Q: What is the target, and where does the binder sit on it?

A: It is a Myb-like DNA-binding domain protein from Strongyloidea, possibly just one domain of it. The binder, an antibody Fv, is modelled against a site formed by helices and a short loop. Every structure and effect here is predicted, and none rests on a binding measurement.

Q: These are the starting sequences, numbered sequentially along each chain rather than by an antibody scheme.

Target: MARVLNRTAQDVTTMAGKLKHMKQTFVEWTQTEQKQLEAALQQFPKGCEERWDKIAAAVPTKTKEQCQQRLKELVELVRRKKAGKT

Binder, with heavy chain (HC) and light chain (LC): VH: QVQLVQSGGEVKKPGASVKVSCKASGYDFTYNAISWVRQAPGQGLEWMGWINLLFGTAKYAQKVQGRVSMTIDTHTSTANMELRSLRSDDTAVYYCAKDSLTVEDDNLSYEIDVWGQGTTVTVSS VL: DVVMTQSPLSLPVTLGQPASISCRSSQSFLYSDGNRYLSWFQQRPGQSPRRLIYKASTRASGVPDRFSGSGSGTDFTLKISRVEAEDVGVYYCMQNFQPPFTFGGGTKVEIK

How do they meet?

A: HC CDR-H1 lies near target K81, CDR-H2 spans target E38 and L74, and CDR-H3 reaches from target V78 to K46 and R51. The LC mainly covers the loop around target P45. Each candidate is compared with the incumbent, the best design so far.

Q: HC N107 hydrogen-bonds to target R51 and the backbone of K46. Hypothetically, would N to R at position 107 make binding worse or better?

A: Neither, by prediction, so the incumbent stays. The pose shifts: arginine rests against target L41 and Q42, while HC W50 loses target E38 and Q42. Gains and losses may roughly cancel.

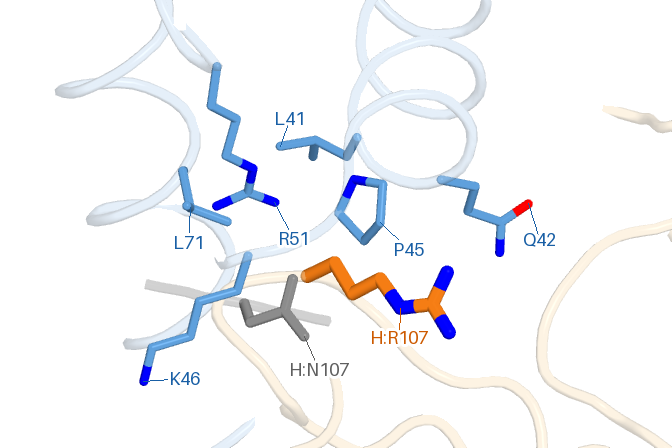
HC N to R at position 107, with the old side chain gray, the new one orange, and target residues including L41, Q42, K46 and R51 blue. The close-ups each come from a single predicted structure, whose polar contacts are dashed; the description keeps to bonds found in a majority of the models.

Q: HC L54, in CDR-H2, lies against target L74 and V78. How should L to R at position 54 rank against the incumbent?

A: Below it in predicted binding. No reliable pose emerges, so the new contacts are unknown, but a charged side chain probably suits this hydrophobic patch poorly.

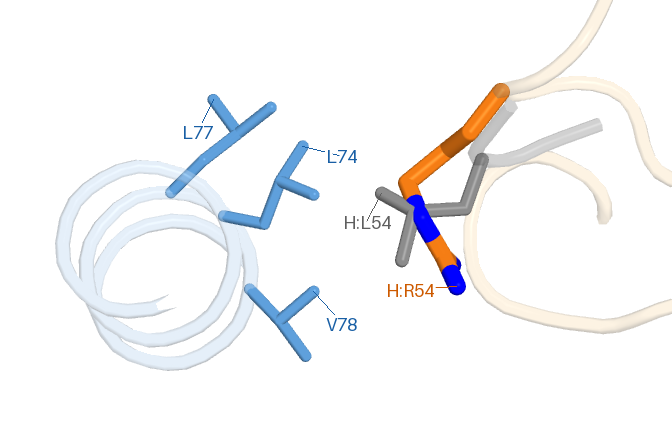
HC L to R at position 54, overlaid on the incumbent's pose beside target L74, L77 and V78.

Q: HC L108, in CDR-H3, touches target L71 and V75. Is binding increased, decreased or unchanged by L to H at position 108?

A: Greatly decreased, the prediction says, and the binder cannot be placed with confidence. A polar ring is probably a poor substitute for leucine against those aliphatic side chains.

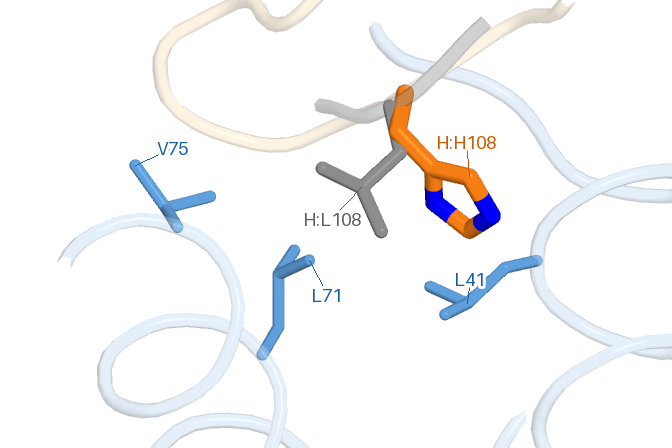
HC L to H at position 108, overlaid on the incumbent's pose beside target L41, L71 and V75.

Q: HC T30, in CDR-H1, hydrogen-bonds to target K81. Would T to W at position 30 make a worse binder or a better one?

A: A far worse one is predicted, with no dependable pose. The swap removes the hydroxyl, and the large indole may be hard to accommodate here.

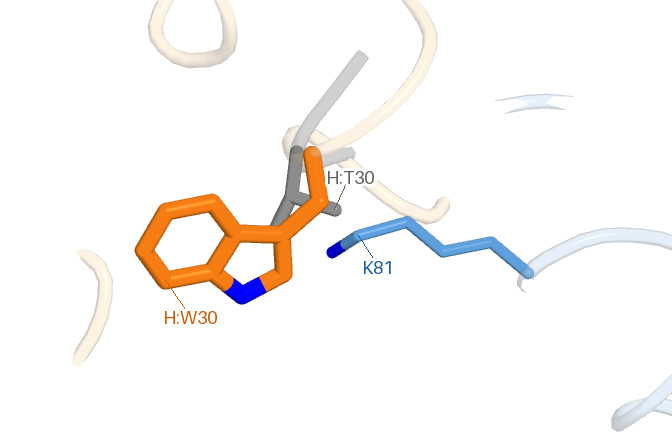
HC T to W at position 30, overlaid on the incumbent's pose beside target K81.

Q: Back to HC N107, with its hydrogen bonds to target K46 and R51. Where does N to D at position 107 rank?

A: Above the incumbent in predicted binding, so this swap is carried forward. Aspartate forms a salt bridge with target R51, and adding a complementary charge at nearly the same size likely explains the gain. The pose also shifts: the HC L101 backbone bonds to target K82, while HC W50 and N52 lose their hydrogen bonds to target E38.

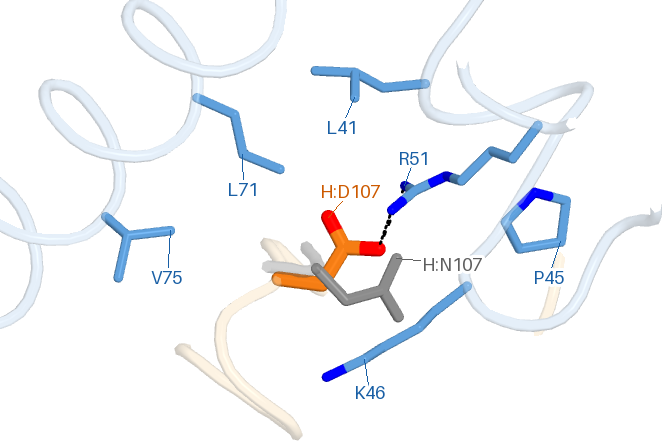
HC N to D at position 107, with target P45, K46 and R51 among its neighbours.

Q: HC V103, in CDR-H3, sits against target V75, V78 and R79. How would you classify the effect of V to P at position 103?

A: Predicted binding is decreased. Proline keeps target V78 and R79 but trades V75 for K82. Losing that hydrophobic contact, or constraining the loop, may outweigh the hydrogen bonds regained at target E38.

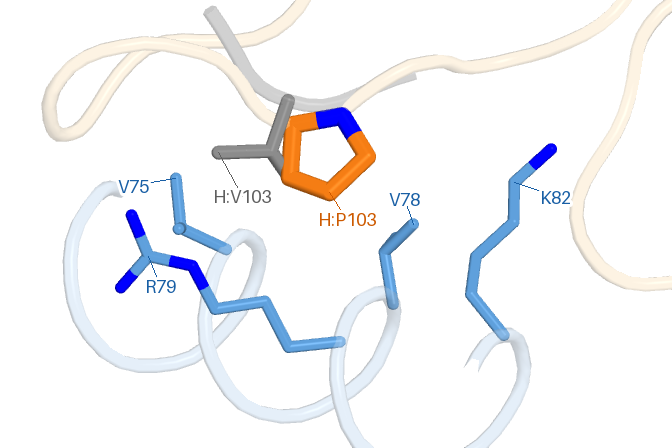
HC V to P at position 103, with target V75, V78, R79 and K82.

Q: HC D106, in the same loop, now forms a salt bridge with target R79. Would D to F at position 106 bind worse or better?

A: Worse, as modelled. The ring leans on target K72, the pose shifts, and HC T57 loses target K35 and E38. The new packing apparently fails to repay the lost charge pair.

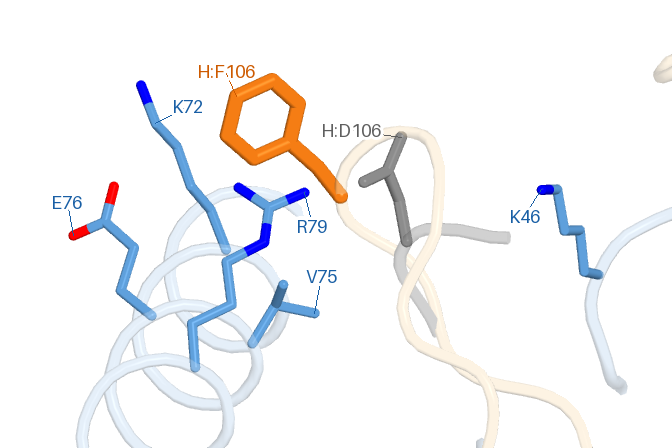
HC D to F at position 106, near target K72, V75, E76 and R79.

Q: HC F55, in CDR-H2, contacts target Q34, E38 and L74. How does F to N at position 55 rank?

A: Below the incumbent in computed binding. Asparagine hydrogen-bonds to target E38, but HC T57 loses its own bond to that residue. The ring's packing seems to be given up for little in return.

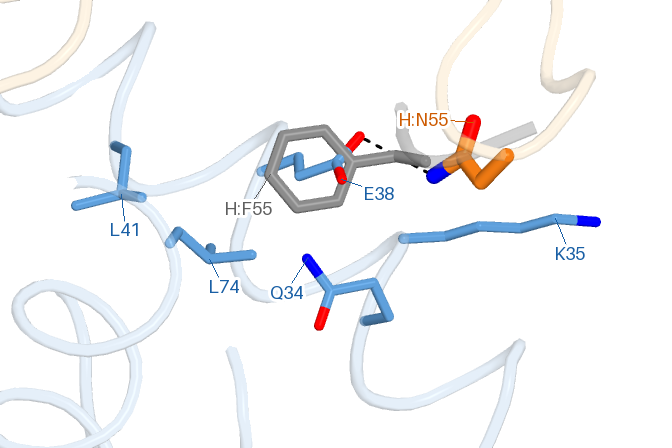
HC F to N at position 55, near target Q34, E38, L41 and L74.

Q: What about a conservative swap at HC D106, the partner of target R79? Does D to E at position 106 increase or decrease binding?

A: Predicted binding is essentially unchanged, and aspartate stays. Glutamate makes the same salt bridge, suggesting that charge matters more than length here.

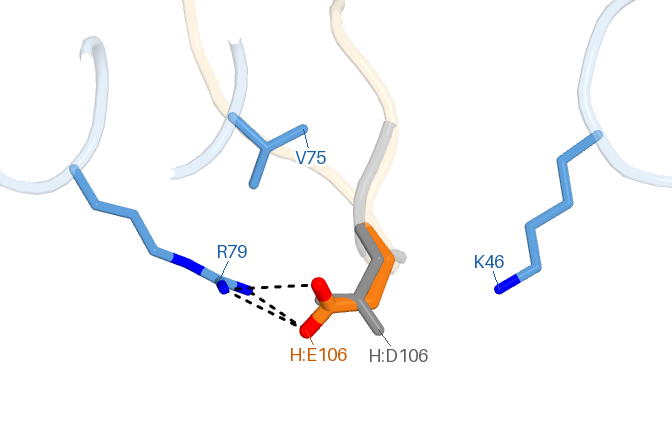
HC D to E at position 106, with target K46, V75 and R79.

Q: In the present incumbent, HC T30 has no consistent contact with the target. Would T to P at position 30 be worse or better?

A: Neither, by prediction, so threonine is kept. Proline makes no lasting contact either. The hydroxyl looks dispensable in this setting, which points toward bulk as tryptophan's problem.

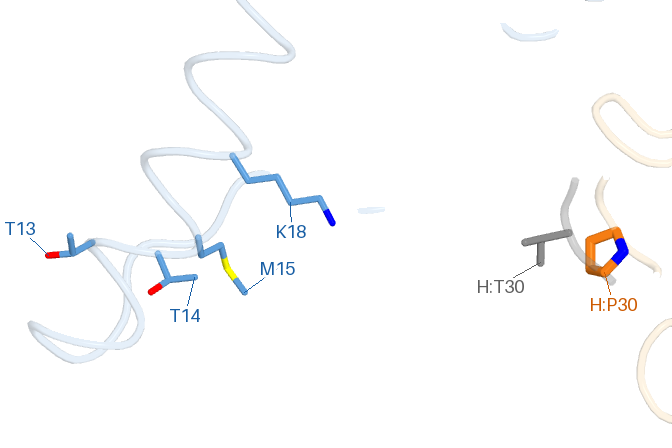
HC T to P at position 30, with target T13, T14, M15 and K18.

Q: HC A58, in CDR-H2, also lacks a regular partner on the target. Where does A to E at position 58 rank?

A: Above the incumbent in predicted binding, and this candidate takes over. Glutamate only grazes target K35, while hydrogen bonds return between HC T30 and target K81, and from HC W50 and N52 to target E38. Attraction to the lysine may help, though so faint a contact does not fully explain the gain.

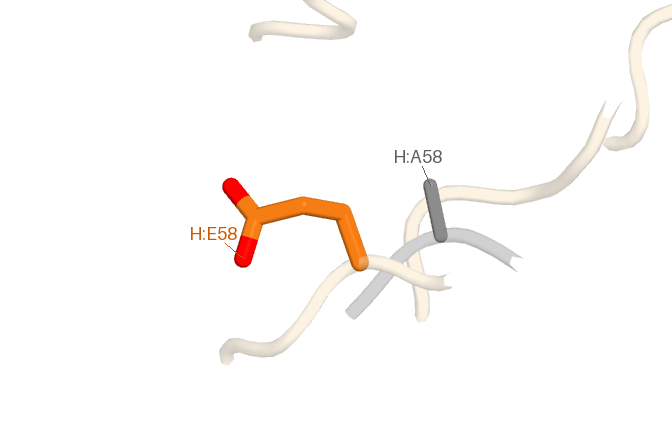
HC A to E at position 58, with no target residue near enough to draw.

Q: With HC E58 in place, HC D106 still pairs with target R79. How would you classify D to E at position 106 now?

A: Expected binding is again about unchanged, and the incumbent stands. The salt bridge persists, so either acid appears to serve.

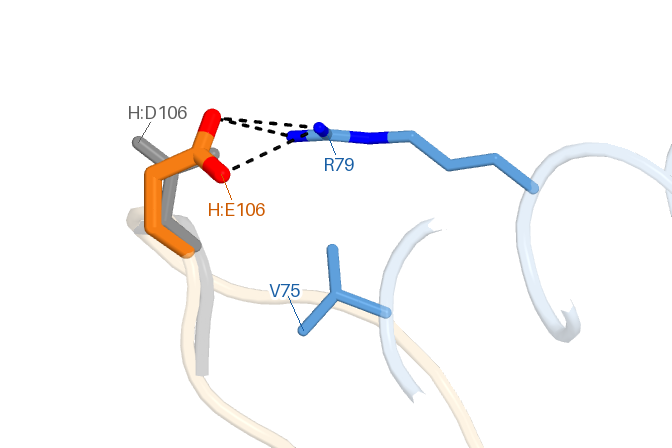
HC D to E at position 106, with target V75 and R79.

Q: HC L108 now nestles against target L71, L74 and V75. Would L to P at position 108 make binding worse or better?

A: Far worse in the prediction, with no trustworthy pose. Proline has less reach and restricts the backbone. Together with the histidine result, this suggests that the patch needs leucine's shape as well as its hydrophobicity.

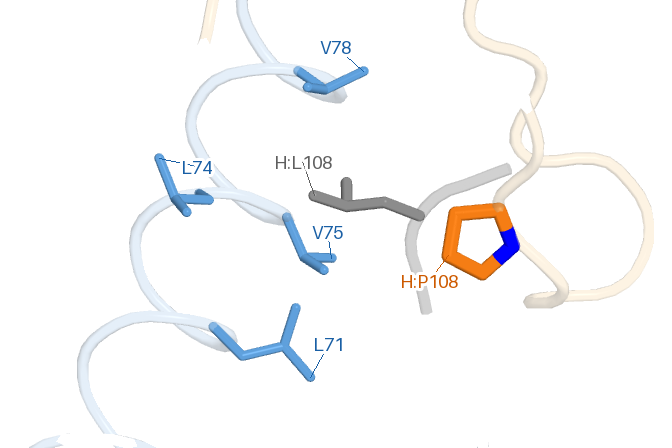
HC L to P at position 108, overlaid on the incumbent's pose beside target L71, L74, V75 and V78.

Q: HC D107 pairs with target R51 and hydrogen-bonds to the backbone of target K46. How does D to P at position 107 rank?

A: Far below the incumbent in predicted binding, and its placement is uncertain. Proline's side chain can make neither interaction. Since arginine is tolerated here in the starting design, a distorted loop may add to the cost of losing the charge.

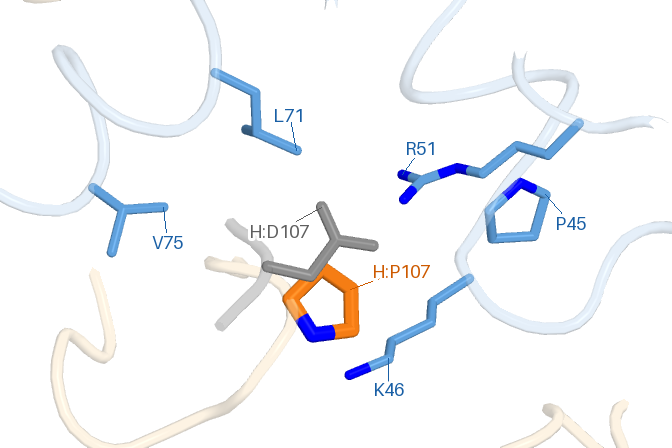
HC D to P at position 107, overlaid on the incumbent's pose near target P45, K46 and R51.

Q: HC V103 still touches target V75, V78 and R79. Is binding increased, decreased or unchanged by V to W at position 103?

A: Decreased, as computed. The binder adopts a different pose, with tryptophan against target Q68, L71, K72 and V75. The ring is probably too large for valine's niche.

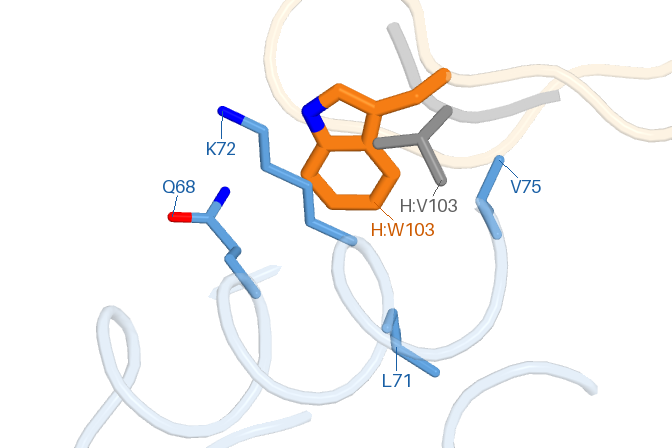
HC V to W at position 103, with the incumbent overlaid on the new pose beside target Q68, L71, K72 and V75.

Q: HC D105, in CDR-H3, meets target K46 through packing, a salt bridge and a backbone hydrogen bond. Would D to L at position 105 be worse or better?

A: Worse binding is predicted. Only the backbone bond survives, and elsewhere HC T30 loses target K81 and HC L54 loses target V78. The acid's pairing with the lysine likely matters.

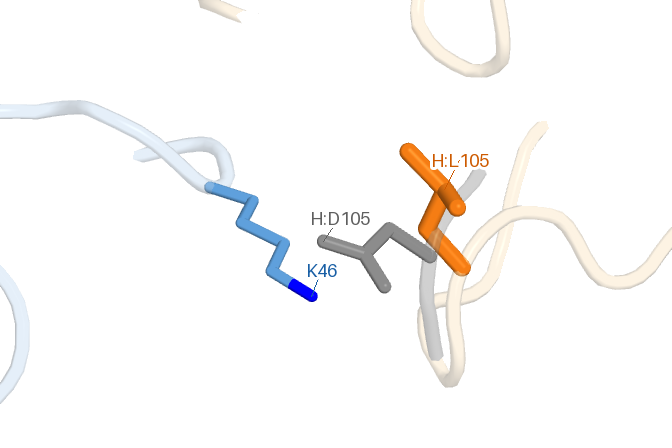
HC D to L at position 105, with target K46.

Q: HC Y31, in CDR-H1, rests on target K81. Where does Y to N at position 31 rank?

A: Above the incumbent in modelled binding, so the swap is kept. Asparagine still touches target K81. HC L54 gains target L77 and K81, and HC F55 also reaches L77, although HC T30, W50 and N52 lose hydrogen bonds. The smaller residue may let CDR-H2 settle more fully onto the hydrophobic surface.

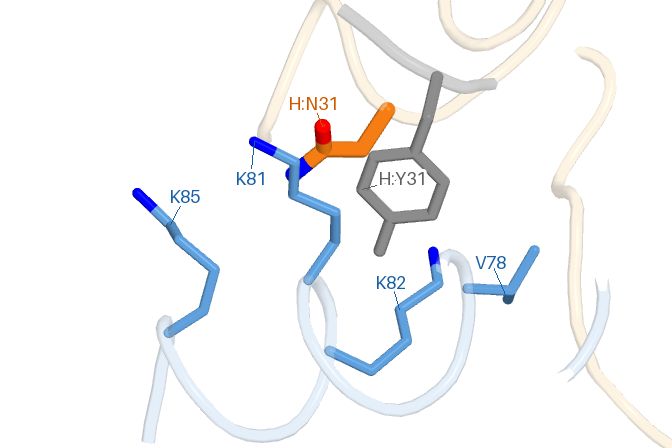
HC Y to N at position 31, with target V78, K81, K82 and K85.

Q: HC F55 now lies against target E38, L74, L77 and V78. How would you classify F to K at position 55?

A: Predicted binding is sharply decreased. The pose shifts, and lysine finds no stable partner, not even target E38. HC D28 also loses its salt bridge to target K85. As with asparagine, the missing hydrophobic ring is the likely cause.

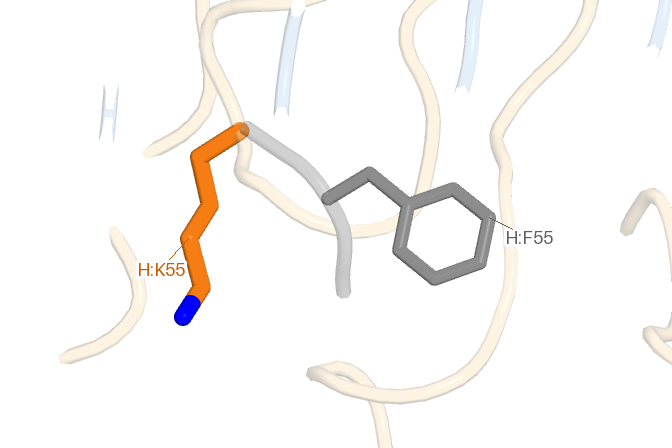
HC F to K at position 55, with the incumbent overlaid on the new pose and no target residue near enough to draw.

Q: Which design comes out best overall?

A: The one carrying three HC swaps: N to D at position 107, A to E at position 58 and Y to N at position 31. Its predicted binding is far better than the starting design's, and its interface is modelled with confidence.

Final design: VH: QVQLVQSGGEVKKPGASVKVSCKASGYDFTNNAISWVRQAPGQGLEWMGWINLLFGTEKYAQKVQGRVSMTIDTHTSTANMELRSLRSDDTAVYYCAKDSLTVEDDDLSYEIDVWGQGTTVTVSS VL: DVVMTQSPLSLPVTLGQPASISCRSSQSFLYSDGNRYLSWFQQRPGQSPRRLIYKASTRASGVPDRFSGSGSGTDFTLKISRVEAEDVGVYYCMQNFQPPFTFGGGTKVEIK

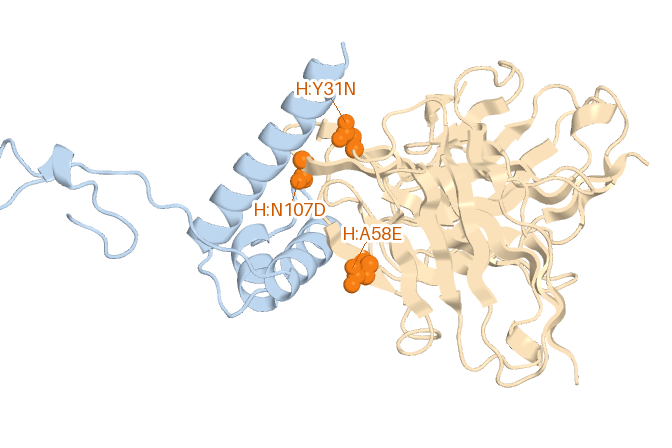
The whole final complex, with the target pale blue, the binder pale orange and the side chains that differ from the start as orange spheres.

Q: So what does this target want from a binder?

A: The predictions favor a hydrophobic centre bordered by acids. Target L71, L74, V75, L77 and V78 are covered by leucines at HC 54 and 108, phenylalanine at HC 55 and a compact valine at HC 103, with HC L101 alongside.

Around them, HC D105 pairs with target K46, HC D106 with R79, HC D107 with R51 and, in the final model, HC E58 with K35. Glutamate serves about equally well at HC 106, and asparagine is preferred to tyrosine at HC 31. HC D28 pairs with target K85, and the LC covers target Q42, Q43 and the adjoining loop, but no candidate tests those binder positions.

The predictions argue against polar or positive side chains in the hydrophobic centre, hydrophobic replacements for the CDR-H3 acids, tryptophan at HC 30 or 103, and proline at HC 103, 107 or 108. They favor keeping the central packing intact and placing acids where the target's lysines and arginines can reach them.